The target is the DUF7479 domain-containing protein from Clostridium.

Target sequence: MKVICEECKKDFQATNDMIKVNYLGSMKTEVTYNCPNCGQKFIVGVMSTKARKLKRAMEKLRIVIDEKLRKGYKECNEQKVVKDLGDQLLAEMNKYSRGDK

Starting minibinder: NPRIVTVTLTKEDGTTITVILEIKDRDVEVVSAESSDGSDVEVYIEKLSPNVVHVEIEDEDDNILALLVIKIDPSGDPSVDGQKPDGADVTVTQ

A model of the two together, with the target as the first chain:
Amino acid sequence: MKVICEECKKDFQATNDMIKVNYLGSMKTEVTYNCPNCGQKFIVGVMSTKARKLKRAMEKLRIVIDEKLRKGYKECNEQKVVKDLGDQLLAEMNKYSRGDK
Amino acid sequence: NPRIVTVTLTKEDGTTITVILEIKDRDVEVVSAESSDGSDVEVYIEKLSPNVVHVEIEDEDDNILALLVIKIDPSGDPSVDGQKPDGADVTVTQ
């Protein structure tokens, strides 16, 4: 995937082997990569214990949703639950976004 | 060629936890997860990318015991690091 570094404005190929994981304390990790040209750190995401549990719950519900939709359901209550969990996951991850460290 | 990783940690009450993982073809699988007191140990595996995996170890009461970060390197040994809630390292044997 080609990425333009916002710091140095050069492009590079972002590859999975560039991924770094750092412990932040309190059972949290950050997933990052660095621009190979200027070294600027970019945060892909922060995974807290709550965020990991929310993501697991959403994944389980997506499997249920997919099965129900295959059986002919037009919609199901699990879709609303996944949306709520997604809002909670976003709020949790935003605690660790650029401005809130 | 599969790699076997043994992770051991001691809970505050002296209970020891032993988790054995197998890393094969960029997949991480739980071989066993045991507590010295016979209680259940839950292991959750989440791939972050083809090369990076989180492994979360919990007791039967959903208390987190450790978080592992596994970096899978197809050209070499996997890197396995782990941290307990108090920040102490876990013991990793390959």
């Amino acid at each position: 995937m080609k990425v333009i570094c916002e710091e140095c404005k050069k492009d590079f190929q972002a590859t999975n082997d560039m991924i770094k994981v750092n412990y932040l304390g309190s059972m949290k990790t950050e997933v990052t990569y660095n621009c190979p040209n200027c070294g600027q750190k970019f945060i892909v995401g922060v995974m807290s214990t709550k965020a990991r549990k929310l993501k697991r719950a959403m994944e389980k519900l997506r499997i249920v949703i997919d099965e129900k939709l295959r059986k002919g359901y037009k919609e199901c209550n699990e879709q609303k639950v996944v949306k709520d969990l997604g809002d909670q996951l976003l709020a949790e991850m935003n605690k660790y976004s650029r401005g809130d460290k | 060629n599969p790699r076997i990783v043994t992770v051991t940690l001691t809970k505050e009450d002296g209970t020891t936890i032993t988790v054995i993982l197998e890393i094969k073809d960029r997949d991480v699988e739980v071989v066993s997860a045991e507590s010295s007191d016979g209680s259940d140990v839950e292991v959750y595996i989440e791939k972050l990318s083809p090369n990076v995996v989180h492994v979360e170890i919990e007791d039967e009461d959903d208390n987190i015991l450790a978080l592992l970060v596994i970096k899978i390197d197809p050209s070499g040994d996997p890197s396995v690091d782990g941290q307990k809630p108090d920040g102490a390292d876990v013991t990793v044997t390959q």

Every structure and every statement about binding here comes from computation, not measurement.

Trial 1 applies N51D, L67F and P85L to the starting design, the first baseline. Binder L67 lies against target Y23, M27 and R52, with a backbone hydrogen bond to Y23; P85 rests on target M27, and N51 grazes target D17. Predicted affinity falls, and the variant has no reliable placement. The larger side chains may crowd target M27, though no single substitution can be blamed.

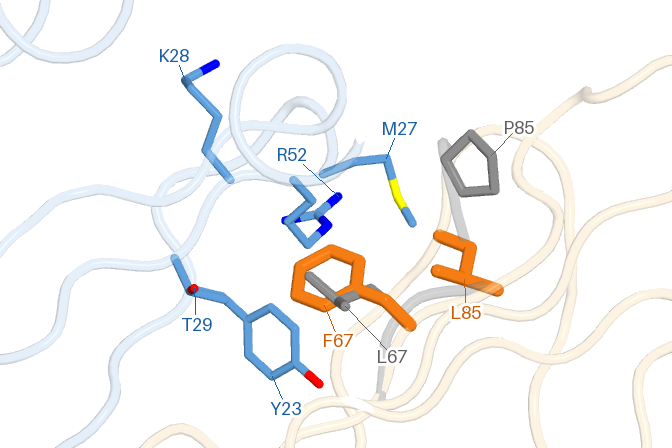
L67F and P85L overlaid on the baseline pose near target Y23, M27 and R52, with old side chains gray, new ones orange and target residues blue. These views use one predicted model apiece and draw its polar contacts as dashes; only those that persist from model to model count as bonds in the text.

Trial 2 makes V52L, E56K and K84R. Binder V52 touches target V21, E56 forms salt bridges with target R52 and R56, and K84 brushes target M27. By the model, this variant is less likely to bind. Its pose is uncertain, plausibly because the two arginines repel the new lysine.

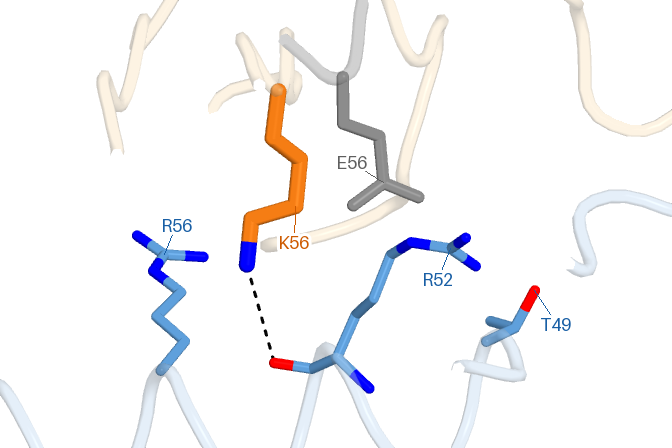
E56K beside target T49, R52 and R56.

Trial 3 combines E58Q, L67V and L68H. Binder E58 pairs with target K53 and R56, L67 sits against target Y23, M27 and R52, and L68 only skims that tyrosine. The modelled interaction gets weaker, with no dependable pose. Neutralizing the glutamate or shortening residue 67 could be responsible.

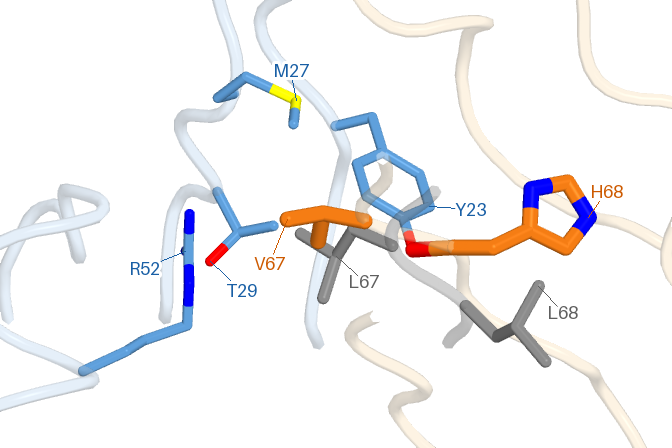
L67V and L68H near target Y23, M27, T29 and R52.

Trial 4 introduces N51T, L67M and V69H. Binder N51 grazes target D17, L67 meets target Y23, M27 and R52, and V69 covers target V21 and Y23. Predicted affinity rises, and this becomes the baseline. M67 contacts target Y23, M27 and T29, while H69 keeps the valine's partners and adds hydrogen bonding to target Y23. T51 has no lasting contact. The gains may outweigh losses elsewhere, including binder H54's hydrogen bond to target T29.

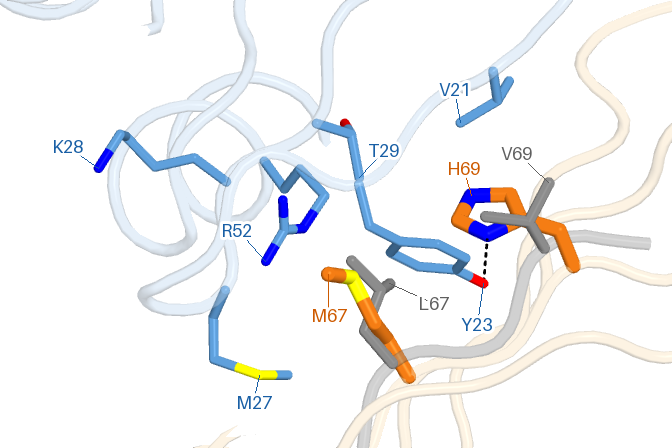
L67M and V69H with target V21, Y23, M27 and T29.

Trial 5 makes L48F, H54N and S79T. Binder L48 just reaches target I19 and V21, H54 skims target R52, and S79 has no regular partner. The modelled interaction gets stronger, so all three are kept. In a shifted pose, F48 settles on target I19 and V21 with a backbone hydrogen bond to target N16, and N54 meets target V21. Binder S49 gains a hydrogen bond to target D17, and binder E58 trades target K53 for R52. The phenyl ring probably covers the hydrophobic patch more fully than leucine, though its contribution is not isolated.

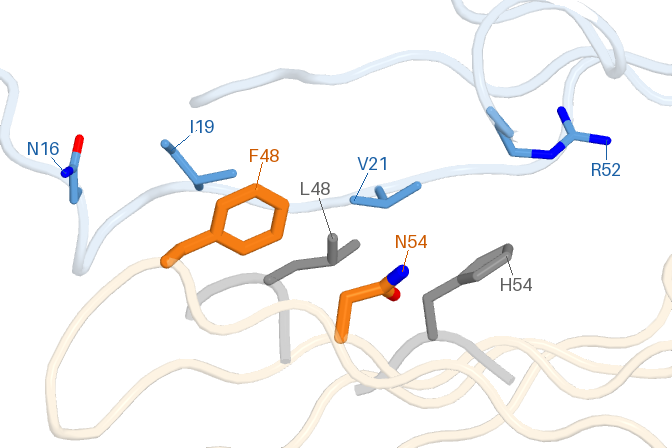
L48F and H54N with target N16, I19, V21 and R52.

Trial 6 tests Y44Q, E46G and S49H. Binder Y44 leans on target R56, E46 pairs with target K55, and S49 touches target N16 and hydrogen-bonds to D17. Predicted affinity is about the same, and the baseline stays. The binder adopts a different pose: Q44 still meets target R56, G46 loses the salt bridge, and H49 finds target V31. The rearrangement may compensate for the lost bonds.

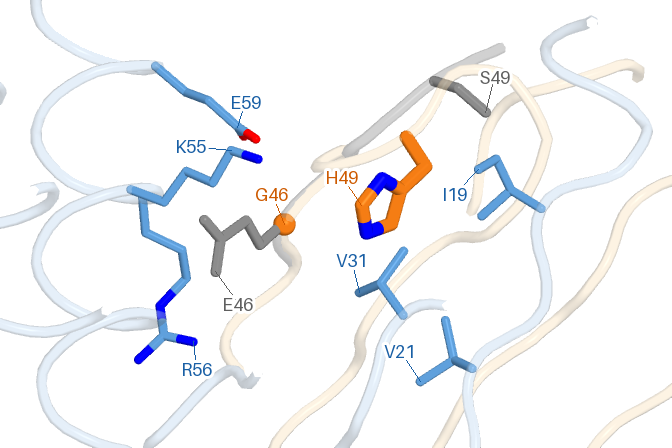
S49H and E46G near target V31, K55, R56 and E59, with the old binder overlaid on the new pose.

Trial 7 brings E42D, E56Y and G82P. Of the old residues, only E56 consistently engages the target, through salt bridges to its R52 and R56. Predicted affinity is higher, and the substitutions carry forward. Y56 lies against target R52, which also loses its bridge to binder E58; D42 and P82 stay off the interface. An aromatic ring can pack well against arginine, but the other two substitutions might instead help by shaping the binder.

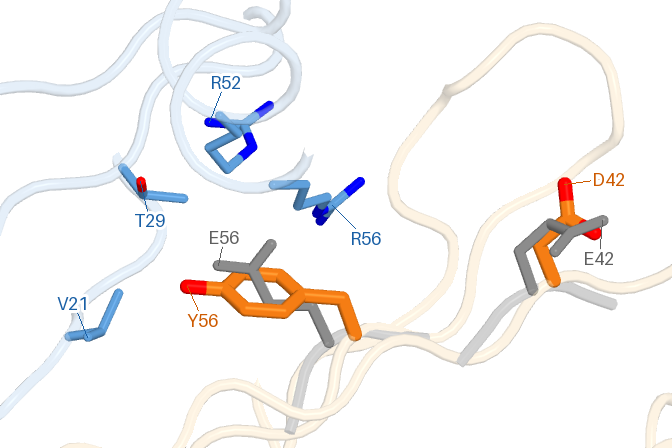
E56Y and E42D with target V21, T29, R52 and R56.

Trial 8 makes F48L, Y56F and D62E. Binder F48 covers target I19 and V21 and bonds through the backbone to N16, Y56 rests on target R52, and D62 pairs with target K53. Predicted affinity falls sharply. F56 and E62 preserve their predecessors' contacts, whereas L48 retains only target I19. That points toward position 48, although the missing tyrosine hydroxyl may also matter.

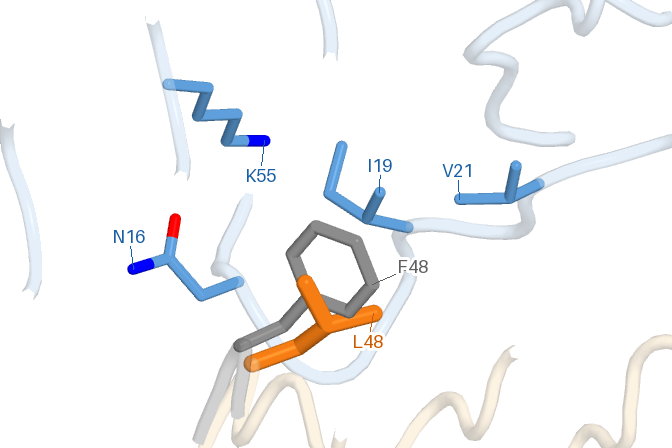
F48L beside target N16, I19 and V21.

Trial 9 combines N54L, E58I and I64V. Binder N54 touches target V21, E58 bridges to target R56, and I64 nestles among target Y23, M27 and R52. The variant is far less likely to bind, by the model, and cannot be placed reliably. Removing a charge partner while trimming a hydrophobic contact is a plausible cause.

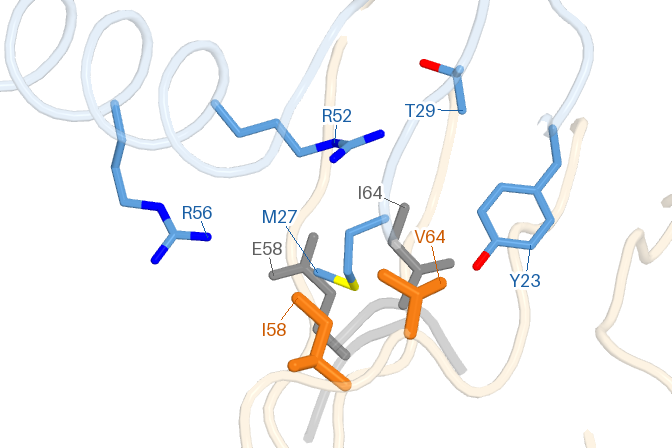
I64V and E58I near target Y23, M27, R52 and R56.

Trial 10 introduces S49N, Y56D and P85M. Binder S49 contacts target N16 and D17, Y56 meets target R52, and P85 now rests on target Y23. The modelled interaction gets much weaker, leaving no trustworthy pose. Aspartate complements arginine in charge, but it may be too short to reach as glutamate or tyrosine does.

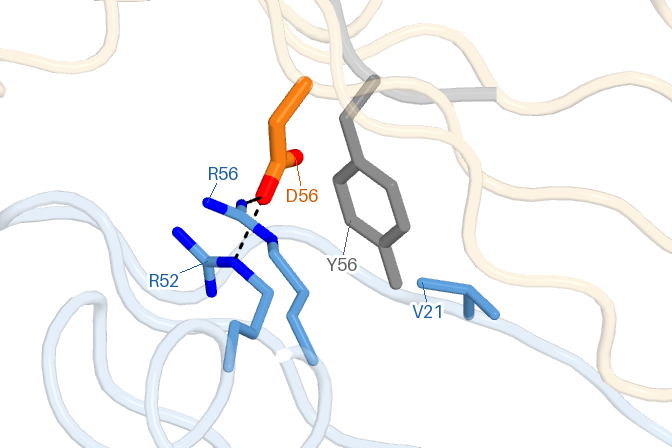
Y56D with target V21, R52 and R56.

Trial 11 tests E46R, F48L and K71I. Binder E46 pairs with target K55, F48 covers target I19 and V21, and K71 brushes target D17. Predicted affinity is much lower, and no clear pose emerges. Arginine probably repels target K55, and leucine again removes the ring at position 48.

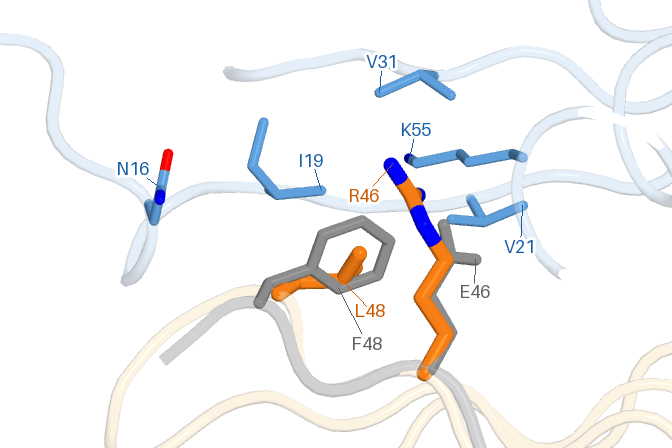
E46R and F48L overlaid on the baseline pose near target I19, V21 and K55.

Trial 12 makes Y44G, S49Y and N54R. The old residues touch, respectively, target R56, target N16 and D17, and target V21. Predicted affinity falls steeply. With the placement unresolved, reasons are tentative: glycine removes packing and tends to destabilize strands, while tyrosine and arginine may not fit where small residues sat.

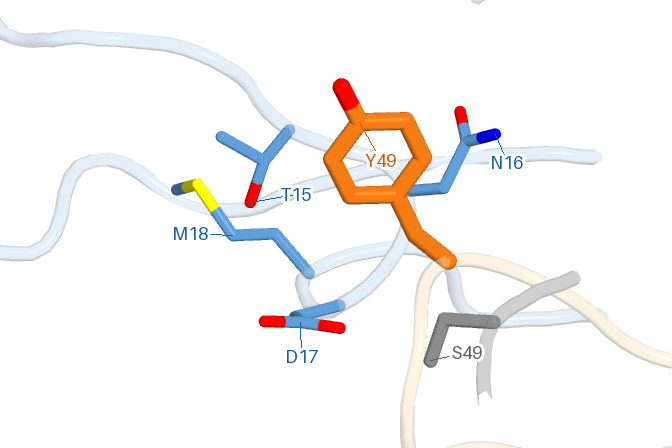
S49Y overlaid on the baseline pose beside target T15, N16, D17 and M18.

Trial 13 applies N54I, I64S and Q83A. Binder N54 meets target V21, and I64 contacts target Y23, M27 and R52. Binder Q83 lies on target N22 and hydrogen-bonds to the target backbone at V21 and Y23. By the model, binding is far less likely, and no convincing pose remains. Alanine cannot make those side-chain hydrogen bonds and serine offers little hydrophobic surface, so either could explain the loss.

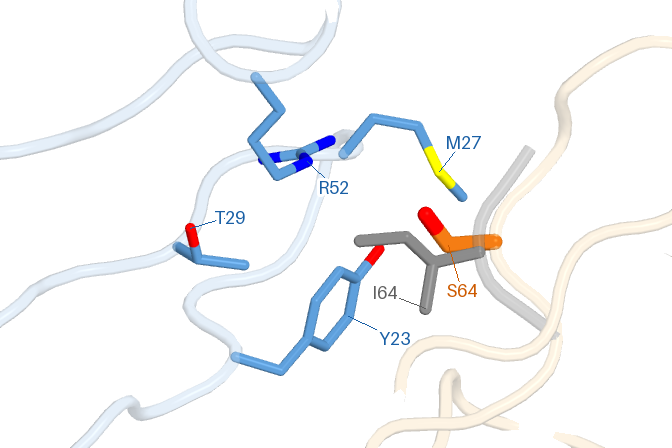
I64S overlaid on the baseline pose among target Y23, M27, T29 and R52.

Trial 14 combines F48Y, I64L and P85E. Binder F48 sits on target I19 and V21, I64 on target Y23, M27 and R52, and P85 on target Y23. The modelled interaction gets much weaker. Yet Y48 keeps the same contacts, and E85 adds hydrogen bonds to target Y23 and the backbone of target S26. L64 loses target R52, but the contacts do not clearly explain so large a drop.

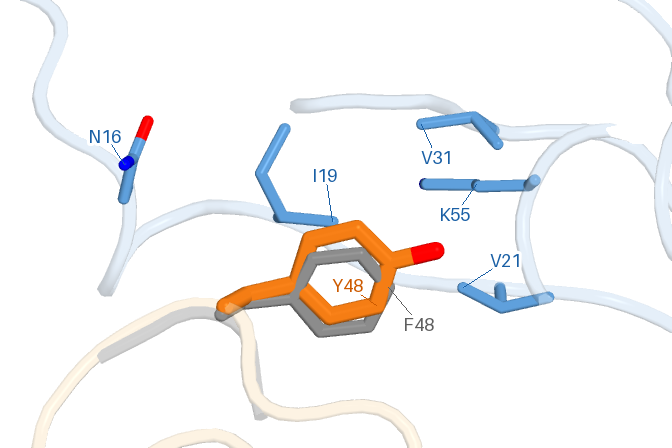
F48Y with target N16, I19, V21 and V31.

Trial 15 introduces Y44N, S49Y and I64F. Binder Y44 leans on target R56, S49 meets target N16 and D17, and I64 lies among target Y23, M27 and R52. Predicted affinity is far lower, with no credible placement. The new rings at 49 and 64 may be too bulky for their sites.

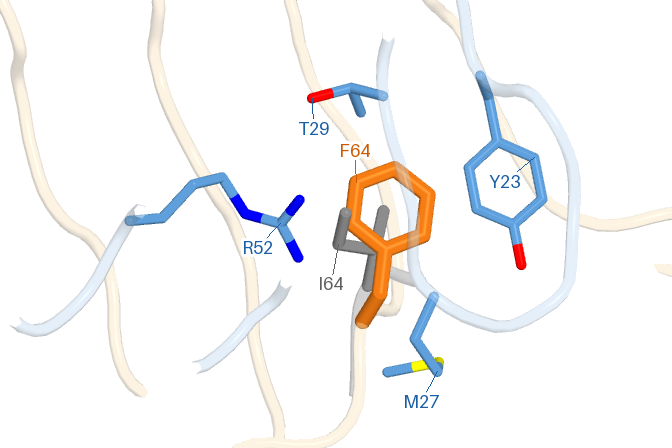
I64F among target Y23, M27, T29 and R52.

Trial 16 tests Y44R, M67I and P85F. Binder Y44 touches target R56, M67 now spans target V21, N22, Y23 and T29, and P85 meets target Y23. The variant is much less likely to bind, by the model, and its pose is undetermined. Arginine may repel target R56, and branched isoleucine may lack methionine's reach.

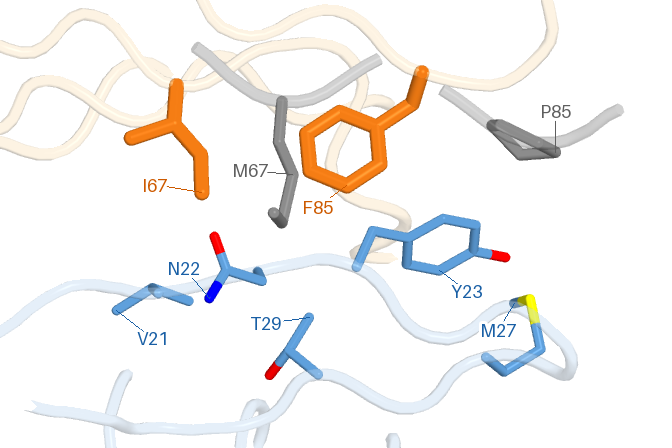
M67I and P85F near target V21, N22, Y23 and T29.

Trial 17 makes L9I, I23V and K47R, at binder positions without persistent target contacts. Predicted affinity rises, making this the baseline. The new residues also stay off the interface, and binder S49 loses its contact with target N16. The contacts do not explain the gain; a subtle adjustment of the binder's fold is one possibility.

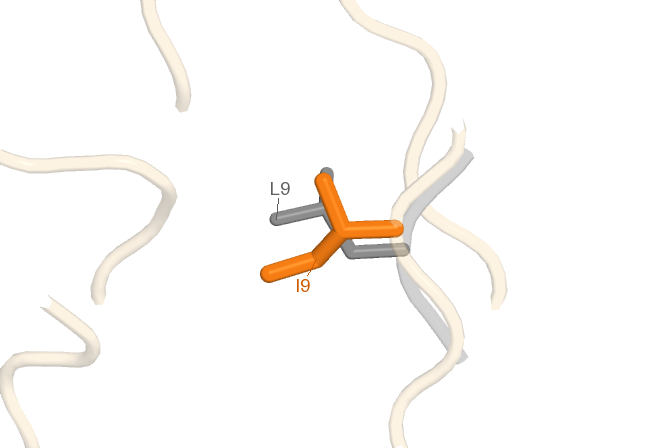
L9I, with no target residue close enough to draw.

Trial 18 applies V52A, M67L and K84G. Binder V52 touches target D17, M67 spans target V21, N22, Y23 and T29, and K84 grazes target Y23. Predicted affinity is lower. A52 and G84 keep the earlier contacts, and binder Q83 gains a hydrogen bond to target N22, but L67 misses target T29. This again suggests that methionine's length is useful.

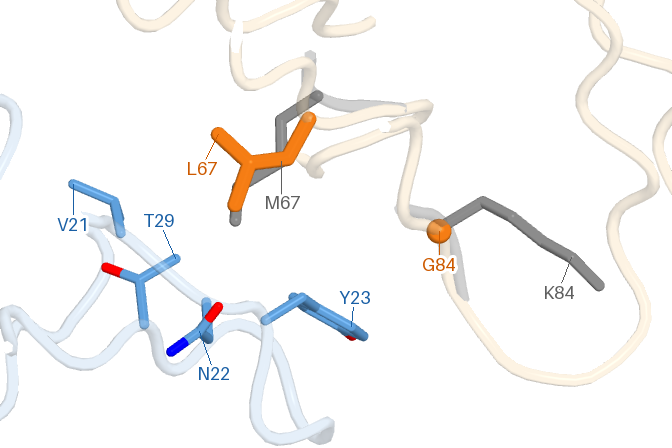
M67L and K84G with target V21, N22, Y23 and T29.

Trial 19 combines Y44E, Y56F and E58A. Binder Y44 and E58 both engage target R56, by packing and a salt bridge respectively, while Y56 rests on target R52. The modelled interaction gets far weaker, without a reliable pose. Replacing both partners of target R56 may be the cause, although Y56F is never tested alone.

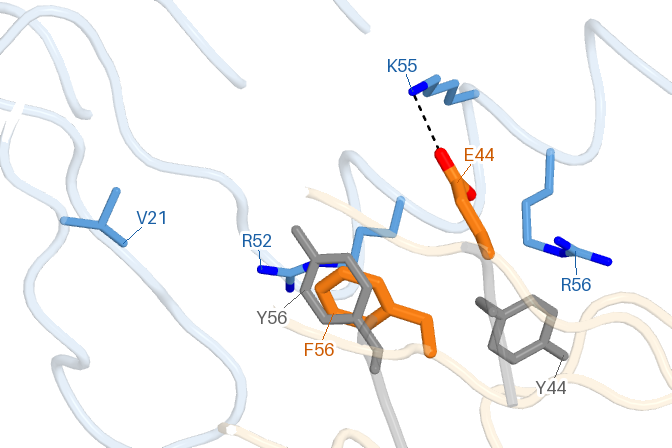
Y56F and Y44E near target R52, K55 and R56.

The best design is the one from trial 17, with far higher predicted affinity than the start. It carries L9I, I23V, E42D, K47R, L48F, N51T, H54N, E56Y, L67M, V69H, S79T and G82P.

Final sequence: NPRIVTVTITKEDGTTITVILEVKDRDVEVVSAESSDGSDVDVYIERFSPTVVNVYIEDEDDNILAMLHIKIDPSGDPTVDPQKPDGADVTVTQ

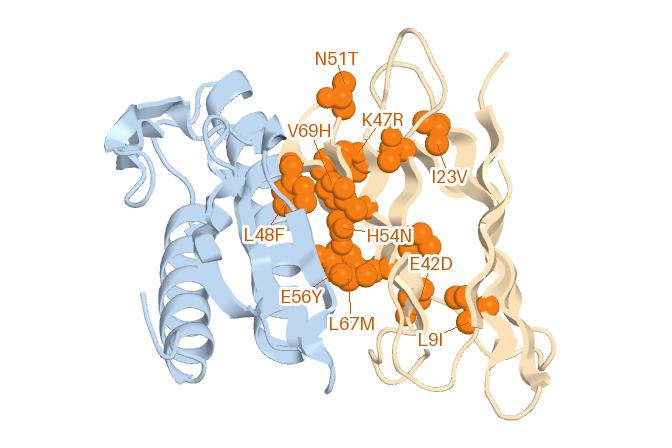
The final complex, with the target pale blue, the binder pale orange and side chains that differ from the start as orange spheres.

The predictions favor a binder that covers the target's stretch from I19 to Y23 with well-fitted side chains. These are phenylalanine at binder position 48 against target I19 and V21, a long, flexible methionine at 67 reaching to target T29, and isoleucine at 64 among target Y23, M27 and R52. Binder Q83 hydrogen-bonds to the backbone of that stretch, while binder N54, H69 and P85 meet target V21, K20 and Y23 respectively. Nearby, the small, polar binder S49 bonds to target D17.

Along the target's basic helix, the predictions favor acids mixed with aromatic rings. Binder E46, E58 and D62 pair with target K55, R56 and K53, and binder Y44 and Y56 lie against target R56 and R52.

Because substitutions always come in groups, each preference is an inference. The predictions disfavor positive charges facing that helix, bulky residues at binder position 49 in this pose, shorter or branched replacements for M67, and even conservative changes to F48 or I64.